# Substitutions in a nanobody against an archaeal NusA protein

The target was the probable transcription termination protein NusA from Archaea, possibly a single domain of it. The binder was a nanobody.

Target sequence: MKQKVFFNSETLKTMSLFEKVTRSRLKDCFEDNNNLLIFVVDSGELKKAVGKAAANVKKLETMLKRKIRIIEYHDNITRFIKSLIFPMKVADIEIGTYDQMSSEEKAEAIITIIPQDHKTRGLIIGRNASNLRNYEFIVKKYFPIRELKVQ

Starting nanobody sequence: QVQLQESGGGLVQPGGSLRLSCAASGRTFRDILVGWFRQAPGKGREFVASIVTVLNIIDYTDSVKGRFTISRDNAKNTMYLQMNNLKPEDTATYYCARRLKWSLNNSESRYDHWGQGTQVTVSS

Predicted starting complex, target first:
């Protein structure tokens, strides 16, 4: 069952709790396609937000009684993708363009992740491409892409 | 068929500035990724800068960061390299080049079309 995000007092309390526990600036908070609670922090805030040995993540999961993920926003899409899939590593990220006659607001990019090895490829894609589609959902919130692919 | 033509090279004193242009002709290349390389005498070509306009991604080699600025005017099918605070080690033939896909790998082998080059000489 998919839970919708509301601008309500519970969402504000969750965001306030996150900032209190982590002392980090929160950019965004939403549920992904797998109902995982995602906290997006400003660039440079990830290590502080996660805490030593993921202490803040463990504390927040206990307090919220659900699994969470903290990710770091970057205005450079390749850094954002690397942060999103961390600790998995890639050999390359390719950016192509979708050939389109109309122009300005419909500039769309096709992003292809080149995994470091076959094991990493499988982890990025996930069962029935569920992980890949979820990464694509998250990337599309911030970048004008048409598709995220893994080679 | 894309044709690339560089211009704007010349002789300049250390600390000076130049603006290089790379004009493309043939096909509209609004979606074509272009970059700058340079080759000093006796050396191989080295990556200088690239731009992916659709995602506003700009990359520079470390030695030019803060001094060079790449930009693109899609209406004129022209890419620019503004070079400030030029140093003698910037002396080289500068090439614009194109590739159909950008990647983290800036190797010259990923570029499939090259201009003829424009000379930049930084000398007192």
């Amino acid at each position: 069952m998919k839970q919708k995000v509301f601008f309500n007092s519970e969402t504000l309390k969750t965001m306030s709790l996150f900032e209190k526990v982590t002392r980090s600036r929160l950019k965004d908070c939403f549920e992904d396609n797998n109902n995982l609670l995602i906290f997006v922090v400003d660039s440079g805030e990830l290590k502080k937000a996660v805490g030593k040995a993921a202490a803040n993540v463990k504390k927040l999961e206990t307090m919220l009684k659900r699994k969470i993920r903290i990710i770091e926003y970057h205005d450079n899409i390749t850094r954002f993708i690397k942060s999103l899939i961390f600790p998995m590593k890639v050999a390359d990220i390719e950016i192509g363009t979708y050939d389109q006659m109309s122009s300005e607001e419909k500039a769309e990019a096709i992003i292809t992740i080149i995994p470091q090895d076959h094991k990493t490829r499988g982890l990025i894609i996930g069962r029935n491409a569920s992980n890949l589609r979820n990464y694509e959902f998250i990337v599309k919130k911030y970048f004008p892409i048409r598709e995220l692919k893994v080679q | 068929q894309v044709q690339l033509q560089e211009s704007g090279g010349g002789l300049v004193q250390p600390g000076g500035s130049l603006r290089l242009s790379c004009a493309a002709s043939g096909r509209t290349f609004r979606d074509i990724l272009v970059g700058w390389f340079r080759q000093a005498p006796g050396k191989g070509r080295e990556f200088v800068a690239s731009i992916v306009t659709v995602l506003n991604i700009i990359d520079y080699t470390d030695s030019v960061k803060g001094r060079f600025t790449i930009s693109r005017d899609n209406a004129k099918n022209t890419m620019y390299l503004q070079m400030n605070n030029l140093k003698p080690e910037d002396t080289a033939t500068y090439y614009c080049a194109r590739r159909l896909k950008w990647s983290l790998n800036n190797s010259e082998s990923r570029y499939d079309h090259w201009g003829q080059g424009t000379q930049v000489t930084v000398s007192s």

Numbering is sequential along each chain as shown and follows no antibody scheme. The structures and effects described here were computed, not measured, and real binding may differ from what the model led one to expect.

## The site and the starting interface

The starting nanobody was modelled against a target surface of mixed character. Its CDR2 residues V54, L55 and I57 lay over a largely hydrophobic area that included target I77, I95, A109 and P144. CDR3 ran beside the target strand holding D92, I93, E94 and I95. There, binder W102 packed on T78 and I95 and paired with I95 backbone to backbone, S103 hydrogen-bonded to D92, L104 packed on T78, D92 and I93, and R110 formed salt bridges with D92 and E94. In CDR1, binder D31 sat close to target D99, a residue of like charge.

Each candidate below was compared with the best design up to that point, called the reference.

## D31->W

The predicted change in binding for D31->W was a decrease, so the starting design remained the reference. The substitution removed the like charge near target D99, but the tryptophan was not placed reliably by the model. The bulk of the new ring may have cost more than the loss of the charge returned.

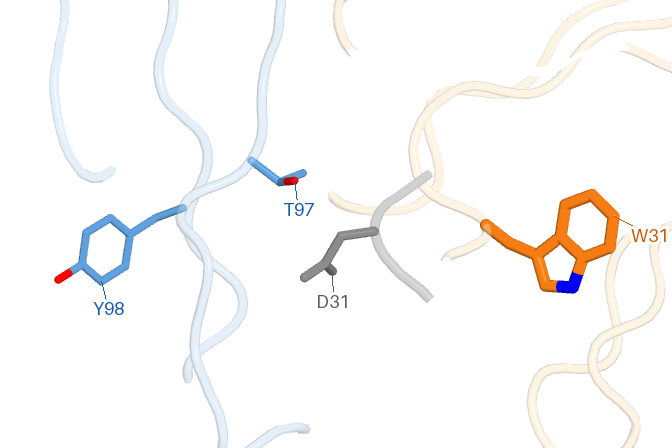
Close-up of D31->W laid onto the earlier design's pose, with target T97 and Y98; the old side chain is gray, the new one orange and the target blue. Only one of the repeated predictions is pictured each time, with dashes for its possible hydrogen bonds; only those that persist from model to model count as bonds in the text.

## S103->G

S103->G was predicted to destabilize the complex with the target by a large margin, and it was not carried forward. In the reference, binder S103 in CDR3 hydrogen-bonded to target D92 and packed on E94. Glycine has no side chain to do either, and its own position was uncertain. Loss of the hydroxyl is the likeliest reason.

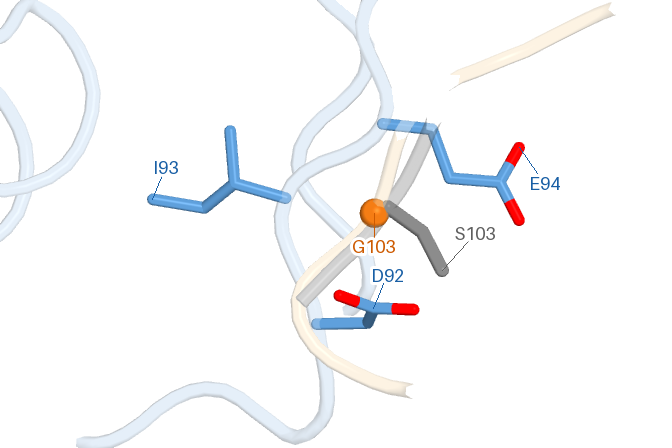
Close-up of S103->G with target D92, I93 and E94.

## R30->F / W102->E / S103->A / N105->S

With these four substitutions made together, binding to the target would probably be severely compromised; the reference stayed as it was. Binder R30 had no steady contact and N105 only grazed D92, whereas W102 and S103 both held the target strand. None of the new residues was placed with confidence. W102->E would put a negative charge near acidic E94, which may have hurt, but the candidate cannot show how the loss divided among its substitutions.

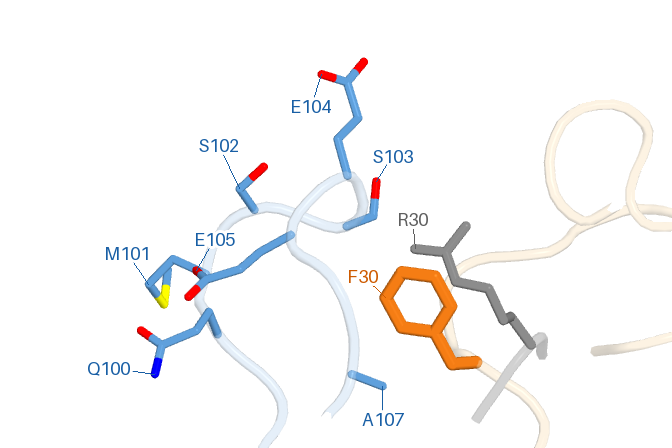
Close-up of R30->F with target Q100, M101, S102, S103, E104, E105 and A107.

## S103->K

For S103->K, the predicted change in binding was a large decrease, and the starting design was again retained. Lysine brought a positive charge towards acidic D92 and E94, yet the model found no dependable position for it. Charge alone evidently did not make up for the serine; the longer side chain was probably too large for a place that had held a small hydroxyl.

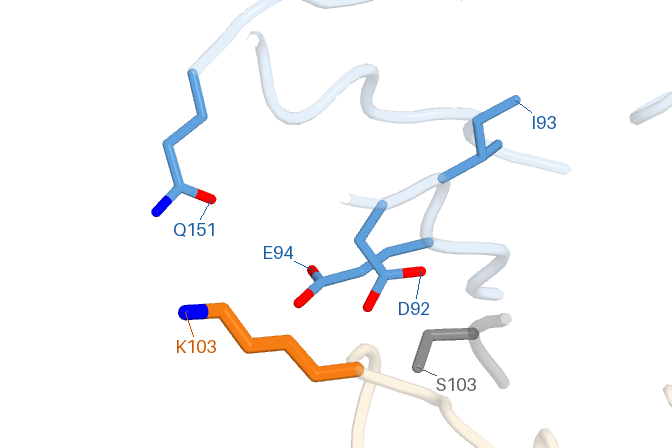
Close-up of S103->K laid onto the earlier design's pose, with target D92, I93, E94 and Q151.

## W102->Q

W102->Q was predicted to destabilize the complex strongly, leaving the reference unchanged. Binder W102 had packed on target T78 and I95 while its backbone paired with that of I95. Glutamine was not confidently placed. It is smaller, polar and not aromatic, so it probably could not replace the packing of the indole ring.

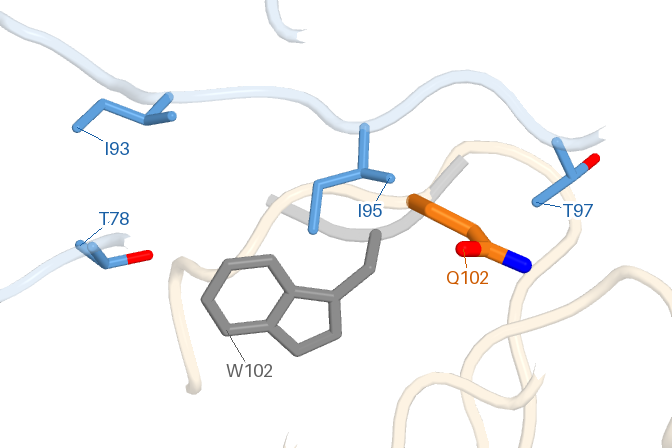
Close-up of W102->Q with target T78, I93, I95 and T97.

## W102->I

If W102->I were made, binding would probably be greatly compromised, and the candidate was set aside. Isoleucine kept the hydrophobic character that glutamine lacked, but its position was no more certain. This suggests that greasiness alone was not enough at position 102 and that the breadth of an aromatic ring mattered.

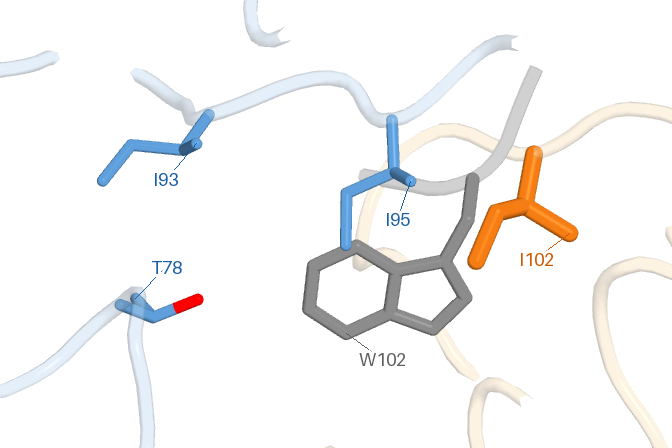
Close-up of W102->I with target T78, I93 and I95.

## L104->S

The predicted change in binding for L104->S was an increase, and this candidate became the reference. Binder L104 had packed on target T78, D92 and I93, with backbone hydrogen bonds to D92 and I93; S104 only grazed D92. Packing of binder V54 on T97 and of binder S103 on E94 was also lost, while the side chain of binder R30 gained a hydrogen bond to the backbone of target S103. These contacts do not fully explain the gain, although a small polar residue may simply suit the neighborhood of charged D92 better than leucine.

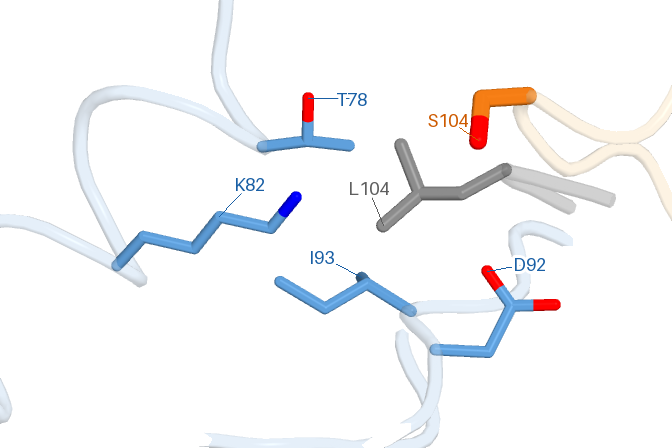
Close-up of L104->S with target T78, K82, D92 and I93.

## L55->F

L55->F was predicted to stabilize the complex with the target, and it was carried forward alongside L104->S. Binder L55 had packed on target I77, I95, A109 and P144. F55 kept all of these, added I111, F143 and I145, and paired with I77 backbone to backbone. Nearby, V54 packed on P144, and N56 packed on and hydrogen-bonded to D75; the R30 hydrogen bond to target S103 was lost. The larger aromatic side chain probably covered this hydrophobic patch more fully.

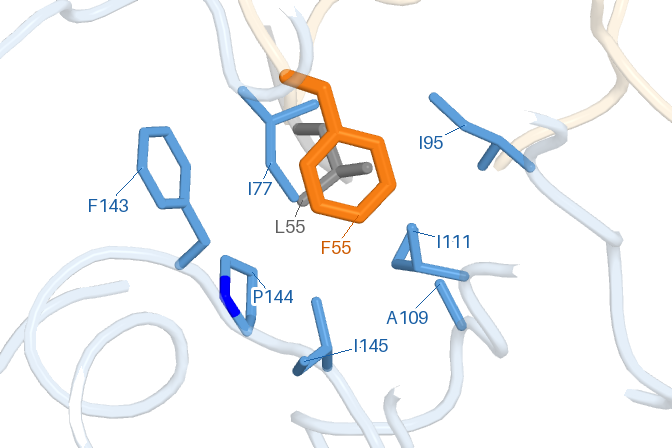
Close-up of L55->F with target I77, I95, A109, I111, F143, P144 and I145.

## R30->G

With R30->G, binding would probably be untouched, and the reference was kept. Binder R30, in CDR1, now packed on target Q100, and glycine made no steady contact in its place. That packing therefore appeared to contribute little, perhaps because it lay at a polar and replaceable edge of the interface.

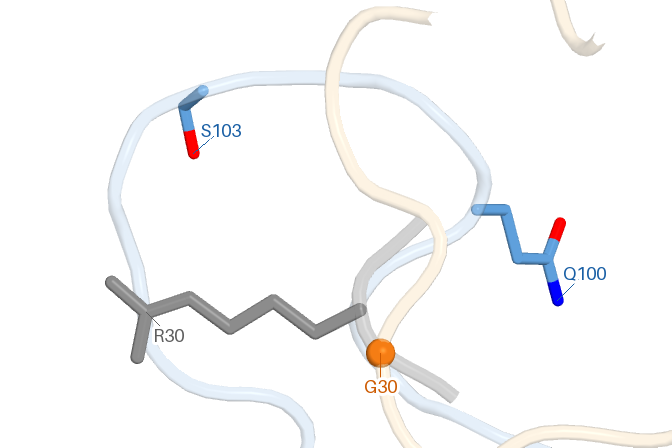
Close-up of R30->G with target Q100 and S103.

## D31->S

For D31->S, the predicted change in binding was close to none, so the reference stood. Binder D31 had only brushed target T97, and S31 made no steady contact. The backbone hydrogen bond from binder S104 to target D92 also disappeared from the model, without a visible penalty. Neither the charge nor the light touch at position 31 seemed important, and a small polar residue was tolerated.

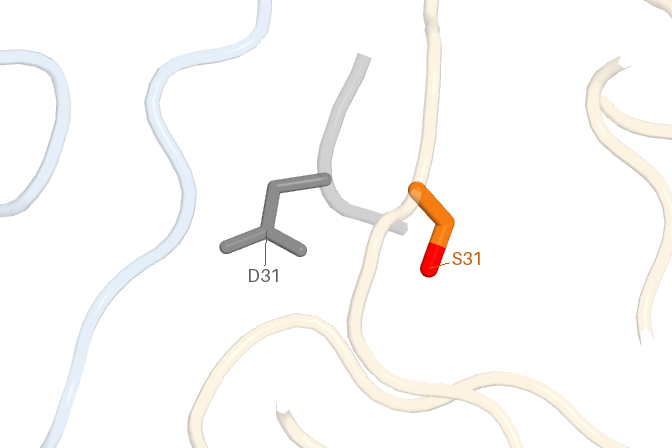
Close-up of D31->S, with the old binder laid onto the new pose; no target residue is close enough to be drawn.

## S107->A

S107->A was predicted to leave the complex with the target essentially unchanged, and it was not adopted. Binder S107 belongs to CDR3 but had no steady contact with the target, and neither did A107. Removing a hydroxyl that touched nothing on the target would be expected to matter little.

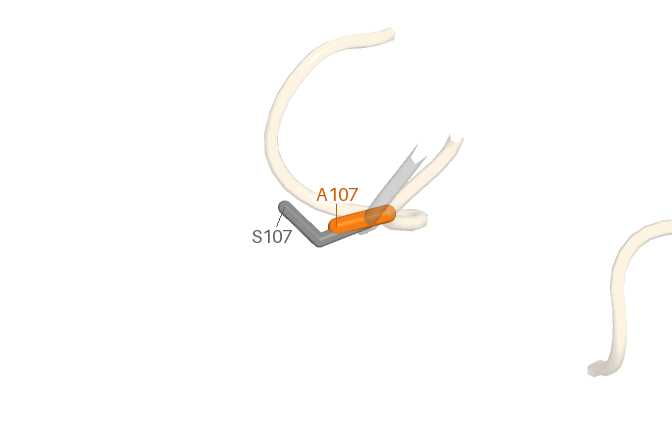
Close-up of S107->A; no target residue is close enough to be drawn.

## R30->Y

If R30->Y were made, binding would probably be about as before, and the reference again remained. The arginine had packed on target Q100; the tyrosine packed on target Y98 instead. One modest contact was exchanged for another, which fits the small effect of removing this side chain altogether.

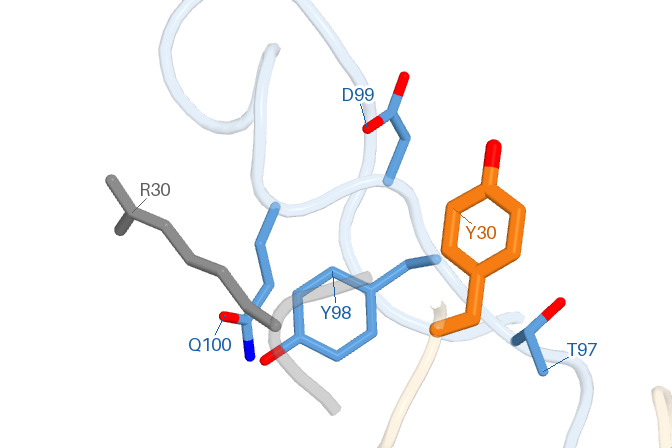
Close-up of R30->Y, with the old binder laid onto the new pose and target T97, Y98, D99 and Q100.

## L33->V

The predicted change in binding for L33->V was a decrease, and the candidate was not carried forward. Binder L33 had made slight contact with target I95, and V33 made none that was steady. Changes also reached CDR2: V54 no longer packed on P144, F55 lost its backbone pairing with I77, and N56 ceased to pack on D75. Valine is the smaller residue and may have supported the interface less well.

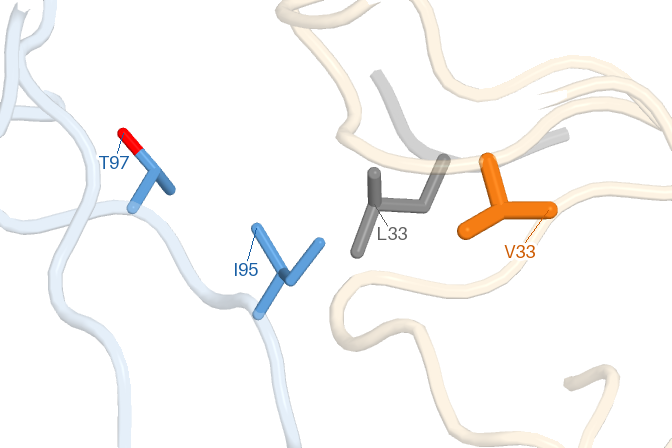
Close-up of L33->V with target I95 and T97.

## R27->E / R30->Y / D31->Y / I57->T

This combination was predicted to destabilize the complex by a large margin, and the reference was unchanged. Binder E27, like R27, had no steady contact. Y30 packed on target K106, Y31 packed on T97, M101 and A107, and T57 packed on I95, where I57 had lightly touched N76, I77, T78 and I95. The new packing did not bring better predicted binding, and the contacts do not explain why. R30->Y had been neutral alone, but the loss cannot be assigned among the other substitutions.

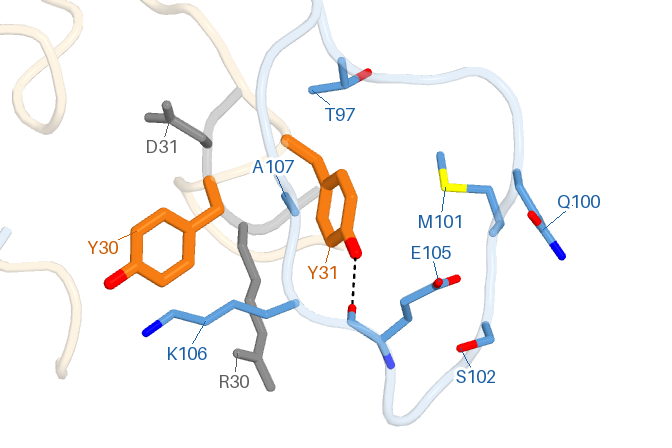
Close-up of R30->Y and D31->Y with target T97, Q100, M101, S102, E105, K106 and A107.

## K101->D

With K101->D, binding would probably be compromised, so the candidate was dropped. Binder K101 had lightly touched target E94, I95 and G96; D101 grazed only I95 and G96. Binder I57 gained packing on I77 and T78, but this did not offset the loss. Replacing a positive charge with a negative one near acidic E94 was probably unfavorable.

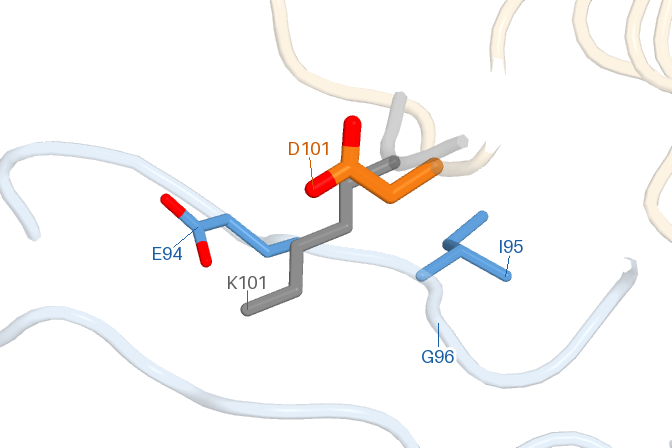
Close-up of K101->D with target E94, I95 and G96.

## F55->W

For F55->W, the predicted change in binding was a large decrease, and F55 was retained. The phenylalanine had packed across target I77, I95, A109, I111, F143, P144 and I145, whereas the tryptophan had no confident position. Both are aromatic and hydrophobic, so the larger size of tryptophan is the likelier problem.

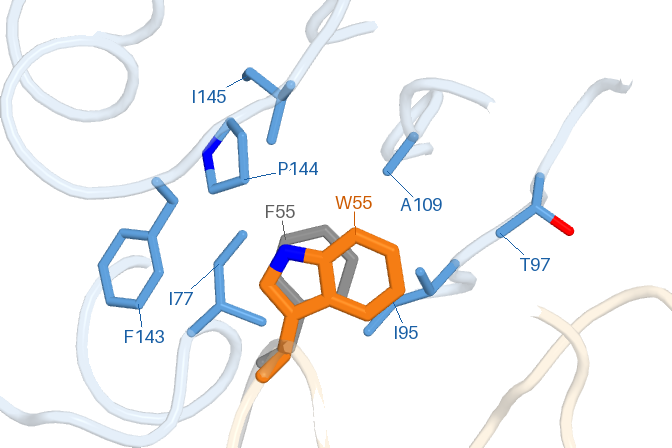
Close-up of F55->W with target I77, I95, T97, A109, F143, P144 and I145.

## T28->N

T28->N was predicted to leave the complex about as stable as before, and the reference was kept. Binder T28 had no steady contact, and N28 only skimmed target S102. Exchanging one small polar residue for another at this margin probably offered little to gain or lose.

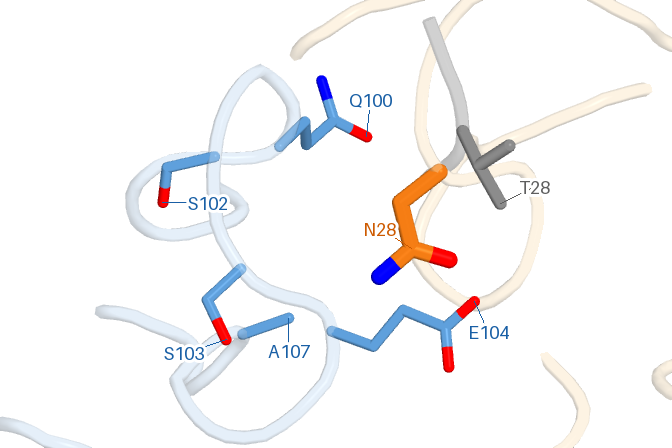
Close-up of T28->N, with the old binder laid onto the new pose and target Q100, S102, S103, E104 and A107.

## L33->V / V34->H / L100->R / W102->Y

If these four substitutions were made together, binding would probably be improved, and the candidate became the reference. Binder R100 formed a salt bridge with target D99, where L100 had only grazed I95, G96 and T97. Y102 kept the backbone pairing with I95 and the packing on it, but no longer packed on T78. Binder I32 gained packing on I95 and G96. V33 and H34 made no steady contact, and the CDR2 contacts lost with L33->V alone were lost here too. The opposite charges of R100 and D99 may have helped, but no substitution can be credited separately.

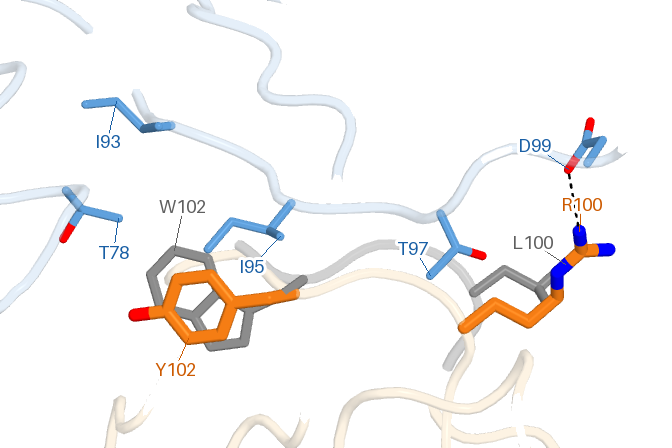
Close-up of W102->Y and L100->R with target T78, I93, I95, T97 and D99.

## The final design

The best design overall was this combined candidate, which also carried L104->S and L55->F. It was predicted to bind far better than the starting nanobody, with moderate confidence in the modelled interface.

Final nanobody sequence: QVQLQESGGGLVQPGGSLRLSCAASGRTFRDIVHGWFRQAPGKGREFVASIVTVFNIIDYTDSVKGRFTISRDNAKNTMYLQMNNLKPEDTATYYCARRRKYSSNNSESRYDHWGQGTQVTVSS

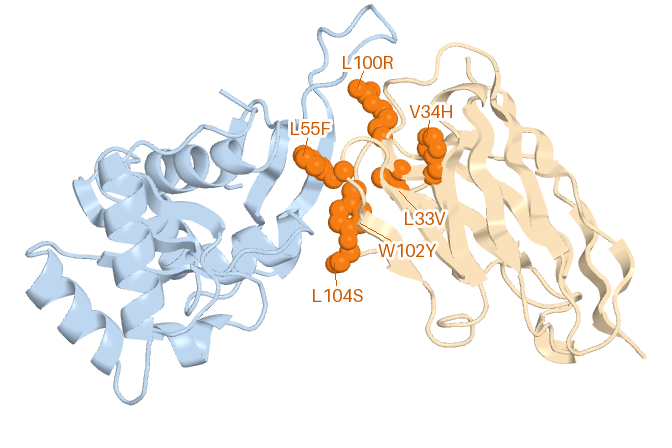
The whole final complex, with the target pale blue, the binder pale orange and the side chains that differ from the start shown as orange spheres.

## What this target wants from a binder

The predictions favor a hydrophobic anchor in CDR2 and a closely fitted CDR3 along the target strand from D92 to I95. At binder position 55, phenylalanine was preferred to leucine and tryptophan was strongly disfavored: the patch around I77, I95, A109, I111, F143, P144 and I145 appears to want an aromatic side chain of limited size.

Position 102 calls for a broad aromatic residue over I95. Glutamine and isoleucine each fared far worse than tryptophan, while tyrosine was accepted within a favorable combination. Position 103 favors serine; glycine and lysine were both poor there. At position 104, small and polar serine was better than leucine, and in the final model it hydrogen-bonded to D92 through both backbone and side chain.

Charge should complement the acidic target. Arginine at position 100 is promising beside D99, though it was never tested alone, and aspartate at position 101 is best avoided. In CDR1, the final model had F29 packing on M101, S102, S103 and E104, and I32 on I95 and G96, but neither residue was varied. Tryptophan at position 31 was unfavorable, whereas serine was tolerated. Valine at position 33 was unfavorable alone yet present in the best combination, so its value depends on context. Positions 28, 30 and 107 tolerated the single substitutions tried and seem less likely places to find large gains.